Q: The target is the DUF5615 domain-containing protein from Anaerolinea sp.

Target sequence: MFGVYFDEDSGHHAVVGAARRAGFQCLTTKEAGRRRRPDTEQLEFATEAGLVVYTCNAGDYGRLDKFWSAEGRIHAGIIVLTDQRAPVGVQLRALQNLAASVSAEEMRGRLVFLLNWA

Starting nanobody, numbered sequentially along the chain: EVQLVESGGGLVQAGGSLGLSCSASGLTVSDSIMGWYRQAPGKQREFVARIIPVNITNYADTVKGRFTISRDNAKNTVYLQMNSLKPEDTAVYYCSSFTVSLQRYWGQGTLVTVSS

Backbone model:
Amino acid sequence: MFGVYFDEDSGHHAVVGAARRAGFQCLTTKEAGRRRRPDTEQLEFATEAGLVVYTCNAGDYGRLDKFWSAEGRIHAGIIVLTDQRAPVGVQLRALQNLAASVSAEEMRGRLVFLLNWA
Amino acid sequence: EVQLVESGGGLVQAGGSLGLSCSASGLTVSDSIMGWYRQAPGKQREFVARIIPVNITNYADTVKGRFTISRDNAKNTVYLQMNSLKPEDTAVYYCSSFTVSLQRYWGQGTLVTVSS
Repeated sequence: MFGVYFDEDSGHHAVVGAARRAGFQCLTTKEAGRRRRPDTEQLEFATEAGLVVYTCNAGDYGRLDKFWSAEGRIHAGIIVLTDQRAPVGVQLRALQNLAASVSAEEMRGRLVFLLNWA
Repeated sequence: EVQLVESGGGLVQAGGSLGLSCSASGLTVSDSIMGWYRQAPGKQREFVARIIPVNITNYADTVKGRFTISRDNAKNTVYLQMNSLKPEDTAVYYCSSFTVSLQRYWGQGTLVTVSS
């Protein structure tokens, strides 16, 4: 089961807690000491940590995904939450469904939209 | 200047155990992605284990259940406990860090030889 790196702008302390109780290894940007660092650096850090990025910022991470692919670089995976107001239970169920279907290895180089897995 | 100094390598019989340590200076291990890699003769360096902030750990499939990475933040030191060693574990083991500045550092390595 893949682990998750939650970016700063997903206001999701309850989601992180729920994911941890469900057995996901989770790291936040606050815990990593990387608040306010650029998204390109966050993706590099998450990739080195072997963690899938969890973000609400579809624009920036969509561009980074395409840029990495064009350079032949493979990140550990990106999960995009398009609706920050989605209930915690919906987000957790989607995350659990994704993890049941897609391994950490299979997440490499992929960008997925979380709520498609709800 | 960042320095990573490995110790604890040596010769051990198959089925035995060995503990490696990596003493760091010039960086804080609790803030970094710390890891162990190994390189057998004629092979590429391969990932063994990593520990990241909040003590999340990852292991290569070939060592899961046998190896344990840990750290002592007060000593600025990372450890690799290797149990149930096999001849295929024979390699030079390298400590690695990936810092908050996104820079990677390597130790000089310590040789582990596992004999039949």

A: The structures and binding effects, however plausible, are computed rather than measured.

Q: What does L102Y do in the binder's CDR3?

A: Leu102 rests against the target's Arg34, Glu41 and Phe45. With tyrosine, predicted affinity is lower, so the starting design remains the parent. Tyr102 hydrogen-bonds to Arg34 and Glu41 and reaches target Glu44, but leaves Phe45, while CDR2 loses some packing. The new polar contacts apparently don't repay those losses.

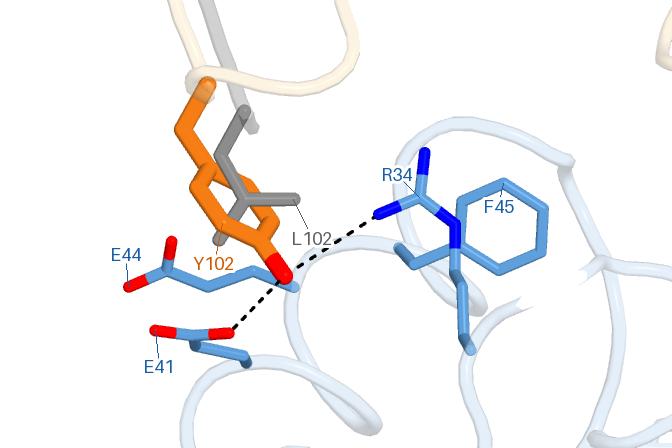
L102Y beside target Arg34, Glu41, Glu44 and Phe45, with the old side chain gray, the new one orange and target residues blue. Here and below, any dashes link polar atoms that lie close in one sampled model; the description keeps to bonds found in a majority of the models.

Q: What about R50M with P53I, in CDR2?

A: Arg50 hydrogen-bonds to the backbone of target Glu48 and touches Ala49, while Pro53 grazes target Leu27 and Glu31. This variant is predicted to bind far worse than the parent. It has no reliable modelled position on the target. Losing the hydrogen bond or proline's rigidity could be responsible.

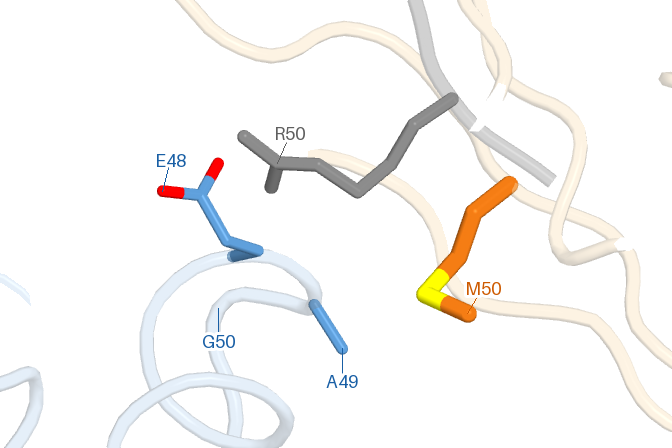
R50M with target Glu48, Ala49 and Gly50.

Q: And R104G?

A: Arg104, in CDR3, forms a salt bridge with target Glu48. Glycine is predicted to destabilize the complex greatly. No dependable binding arrangement emerges, but glycine cannot form that bridge and may also loosen the loop.

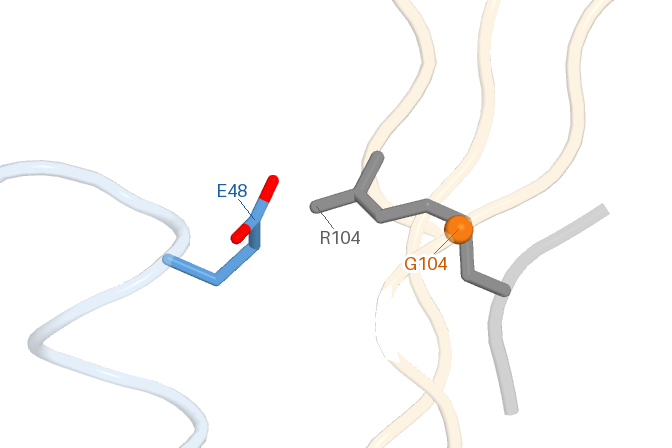
R104G with target Glu48.

Q: How does N58V fare?

A: Asn58 of CDR2 only brushes target Ala49 and Gly50. Predicted affinity decreases. Valine still brushes Ala49, and such faint contacts don't explain the result.

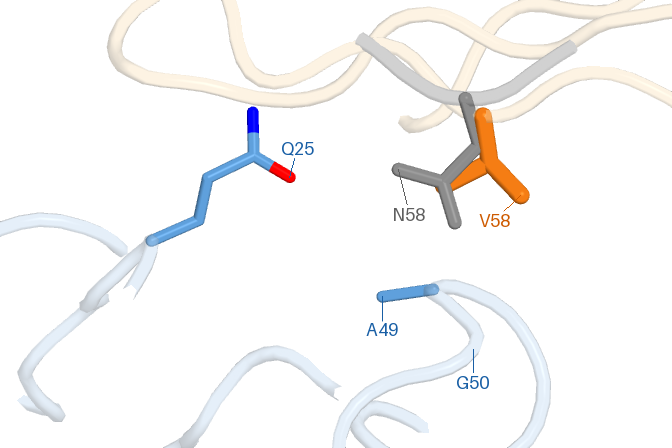
N58V near target Gln25, Ala49 and Gly50.

Q: What happens when L102I and R104T come together?

A: Leu102 lies against target Arg34, Glu41 and Phe45, and Arg104 pairs with target Glu48. Predicted affinity is much lower than the parent's. The new contacts are uncertain. Threonine has no charge to offer Glu48, and isoleucine branches closer to the backbone than leucine, so either could contribute.

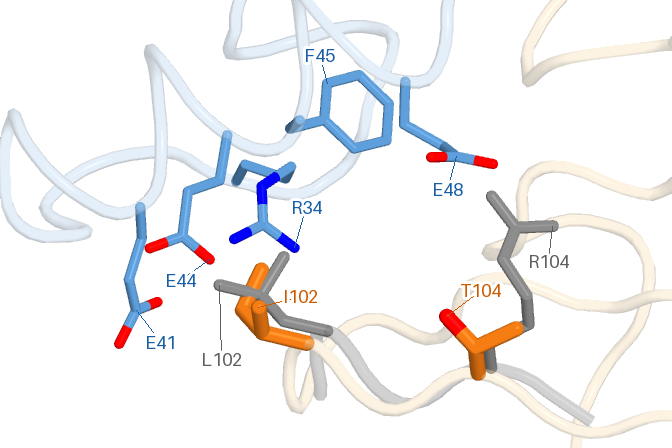
L102I and R104T with target Arg34, Glu41, Glu44, Phe45 and Glu48.

Q: And F98R with L102H?

A: In CDR3, Phe98 leans on target Glu48, while Leu102 meets target Arg34, Glu41 and Phe45. The pair is predicted to bind much worse, and the binder cannot be placed with confidence. Although arginine might seem suited to an acidic surface, making both hydrophobic residues polar probably sacrifices packing against this target helix.

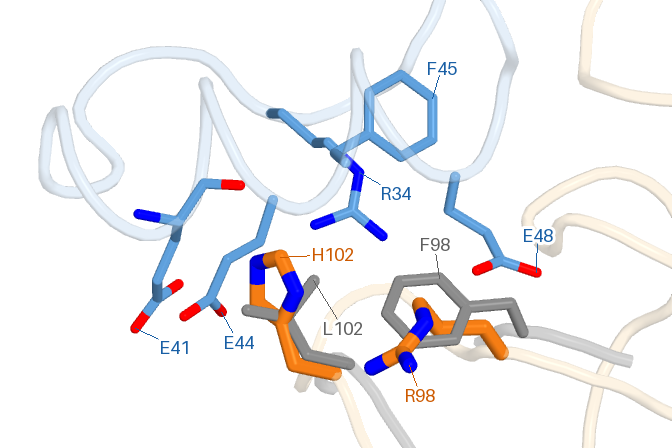
F98R and L102H with target Arg34, Glu41, Glu44, Phe45 and Glu48.

Q: What do I56V and T57V do?

A: In CDR2, Ile56 contacts target Gln25 and Cys26, and Thr57 skims Gln25. Together the mutations are predicted to destabilize the complex. Val56 keeps only Gln25, although the Val57 backbone now hydrogen-bonds to that residue and binder Arg50 gains packing against target Glu48. The shorter reach at position 56 may be the cost, but its effect isn't isolated.

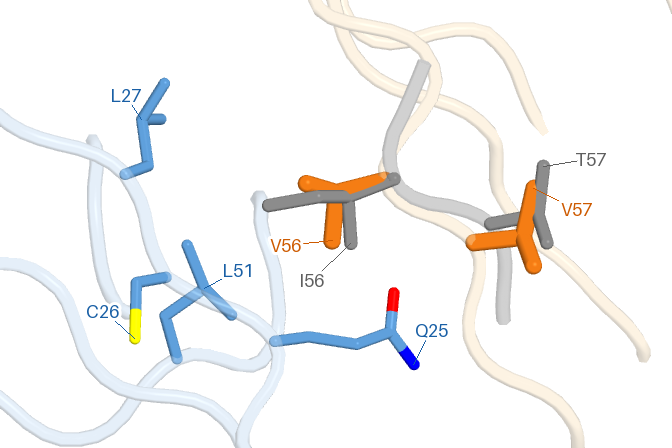
I56V and T57V beside target Gln25, Cys26, Leu27 and Leu51.

Q: What about V100K?

A: Val100, in CDR3, makes a backbone hydrogen bond to target Arg34. Predicted affinity increases, and this variant becomes the parent. Lys100 keeps the same bond, so the contacts don't explain the gain. Lysine may suit the solvent or the site's generally acidic character.

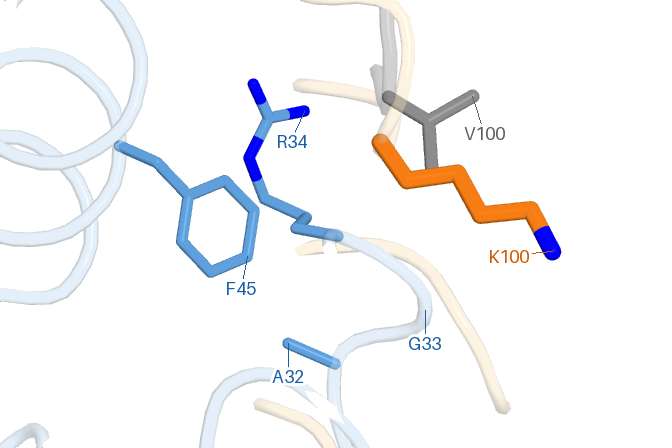
V100K near target Ala32, Gly33, Arg34 and Phe45.

Q: On that parent, what do S32Y and K100R do?

A: Ser32, in CDR1, has no lasting contact with the target, and Lys100 has its backbone bond to target Arg34. The variant is predicted to bind far worse. Arg100 retains the bond and Tyr32 finds no steady partner. Binder Asn58 gains a hydrogen bond to the backbone of target Ala49, but Leu102 loses target Phe45. Either larger side chain might displace CDR3.

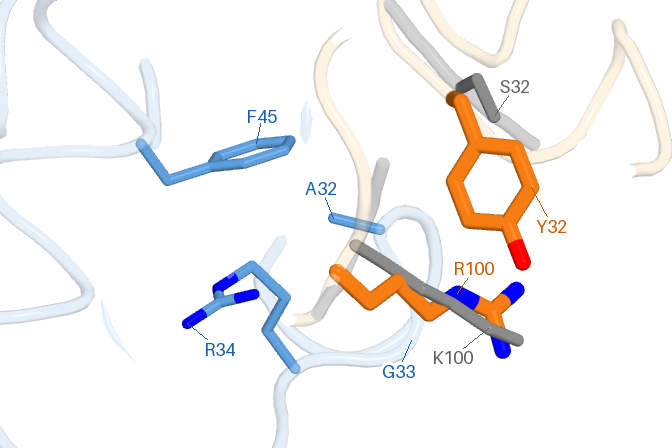
K100R and S32Y with target Ala32, Gly33, Arg34 and Phe45.

Q: How about I33V with L102V?

A: Ile33 of CDR1 sits against target Phe45, Glu48 and Ala49, and in this parent Leu102 touches target Glu41 and Phe45. Predicted affinity decreases sharply. Val33 keeps the same partners, whereas Val102 reaches only Glu41. Losing Phe45 is a plausible cause, though looser packing at position 33 could contribute.

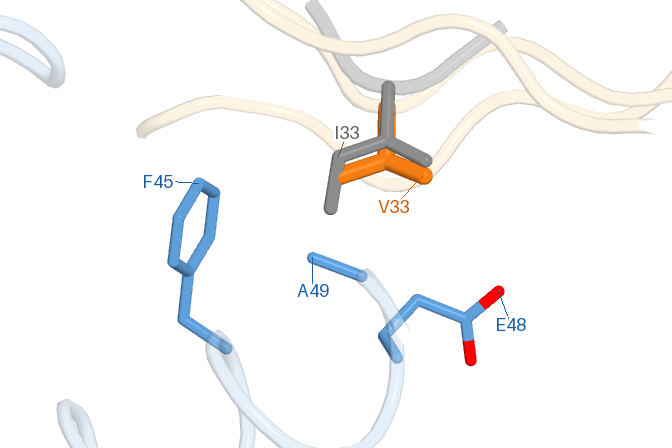
I33V with target Phe45, Glu48 and Ala49.

Q: And L102W alone?

A: This replaces the same leucine, next to target Glu41 and Phe45. Tryptophan is predicted to destabilize the complex severely. No trustworthy structure results, but the ring may be too bulky. Together with the tyrosine variant, this suggests that leucine's size and shape matter.

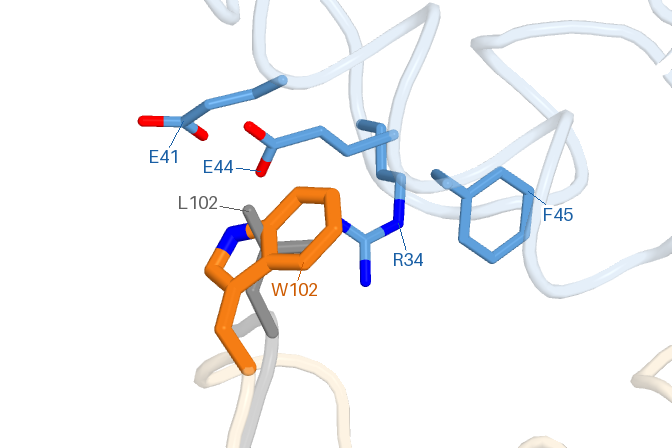
L102W with target Arg34, Glu41, Glu44 and Phe45.

Q: What does F98L do?

A: The Phe98 ring lies against target Glu48. With leucine, predicted affinity is lower. Leu98 still touches Glu48, and binder Arg50 gains packing there, but Val54 loses target Glu31. A broad, flat ring may cover this part of the helix better.

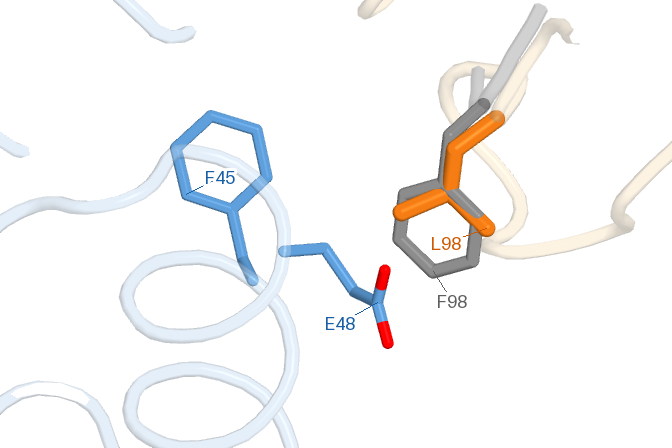
F98L beside target Phe45 and Glu48.

Q: What comes of S30E with I52L?

A: Ser30, in CDR1, has no steady target partner, while Ile52, in CDR2, contacts target Ala49 and Leu51. This variant is predicted to bind better, and both mutations join V100K in the parent. Leu52 keeps those contacts, Glu30 remains unengaged, and binder Arg104 adds packing against target Glu48. Leucine may fit the hydrophobic patch more comfortably, but neither mutation can be credited alone.

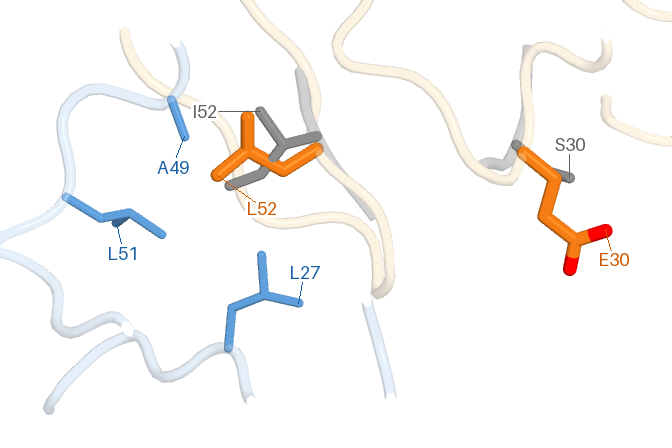
I52L and S30E with target Leu27, Ala49 and Leu51.

Q: And V54G?

A: Val54, in CDR2, rests on target Glu31. Predicted affinity decreases relative to the new parent. Glycine makes no lasting contact, and binder Tyr37 loses a hydrogen bond to target Glu48. Ile56 and Phe98 also part from target Cys26 and Phe45, respectively. A more flexible loop may alter how the whole binder sits.

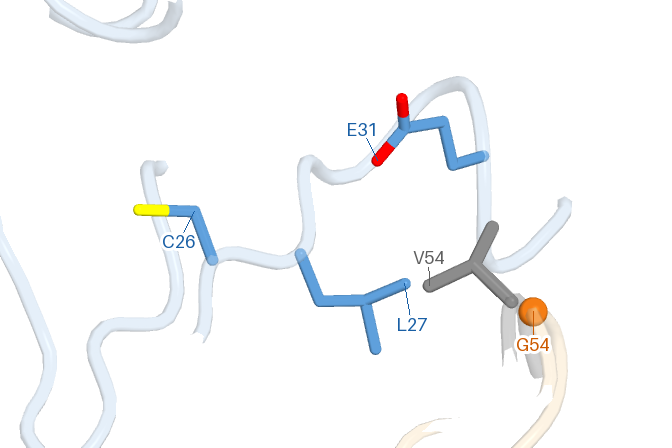
V54G near target Cys26, Leu27 and Glu31.

Q: How does S101E fare?

A: Ser101, in CDR3, makes only glancing contact with target Arg34. Glutamate is predicted to stabilize the complex and is carried into the parent. Its contact with Arg34 remains faint, with no salt bridge, so longer-range attraction between the opposite charges is only a possible explanation.

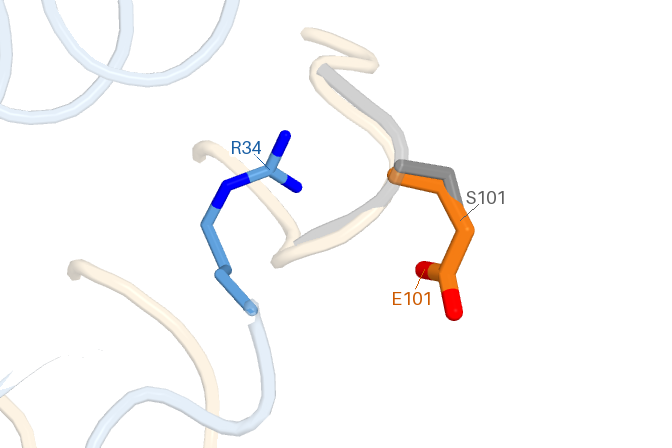
S101E with target Arg34.

Q: What about R104S?

A: Arg104 now lies against target Glu48 as well as forming the salt bridge. The serine variant is predicted to bind worse. Ser104 has no steady contact, and binder Ile56, Phe98 and Leu102 lose target Cys26, Phe45 and Arg34, respectively. A new backbone hydrogen bond from Thr57 to target Gln25 apparently cannot make up for the missing charge pair and packing.

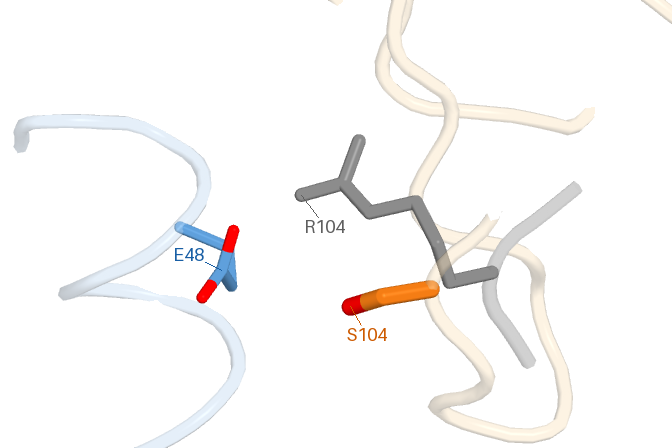
R104S with target Glu48.

Q: And I56L with R104N?

A: Ile56 spans target Gln25, Cys26 and Leu27, while Arg104 pairs with target Glu48. Predicted affinity is lower than the parent's. Leu56 keeps only Gln25, Asn104 hardly reaches Glu48, and Leu102 loses target Arg34 and Phe45. Binder Thr57 and Asn58 gain hydrogen bonds to target Gln25 and Ala49, respectively. Losing the salt bridge fits the other variants at position 104, though the altered branching at 56 may also matter.

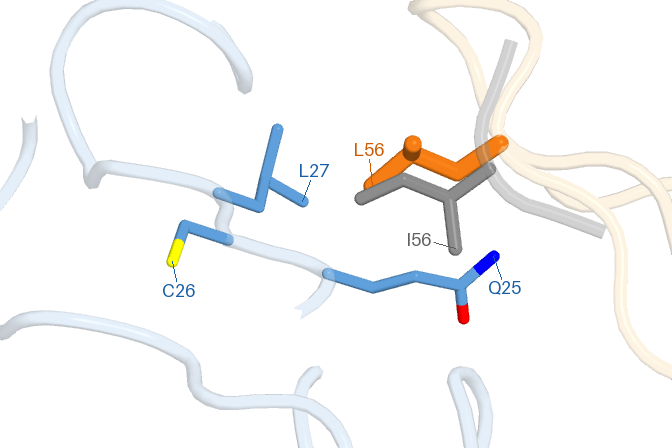
I56L beside target Gln25, Cys26 and Leu27.

Q: Which design comes out best overall?

A: The one carrying S30E, I52L, V100K and S101E. It is predicted to bind far better than the starting nanobody, and its interface is modelled with confidence.

Its sequence: EVQLVESGGGLVQAGGSLGLSCSASGLTVEDSIMGWYRQAPGKQREFVARILPVNITNYADTVKGRFTISRDNAKNTVYLQMNSLKPEDTAVYYCSSFTKELQRYWGQGTLVTVSS

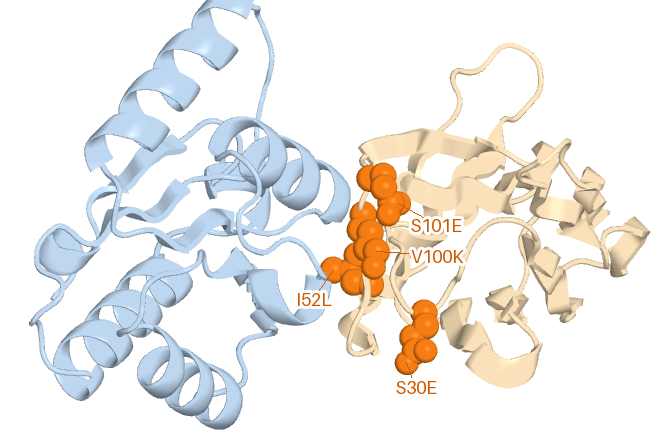
The whole final complex, with the target pale blue, the binder pale orange and the side chains from S30E, I52L, V100K and S101E as orange spheres.

Q: What does this target want from a binder?

A: The predictions favor hydrophobic packing along the target helix bearing Glu41, Phe45, Glu48 and Ala49, supplied by binder Ile33, an aromatic Phe98 and a medium-sized Leu102. Target Glu48 also takes a salt bridge from Arg104 and, through its backbone, a hydrogen bond from Arg50.

In CDR2, they favor aliphatic side chains: Leu52 against target Ala49 and Leu51, Val54 against Glu31, and Ile56 along Gln25 to Leu27. Binder positions 33, 50, 52 and 56 change only alongside others, so their individual preferences are less certain.

Predicted gains come from changes that preserve these contacts: charged residues at binder positions 100 and 101, and Glu30 together with Leu52. The predictions argue against removing the charge of Arg104, putting a large ring at 102, replacing the ring at 98, or cutting Val54 back to glycine. Extra hydrogen bonds don't rescue the variants that give up existing packing.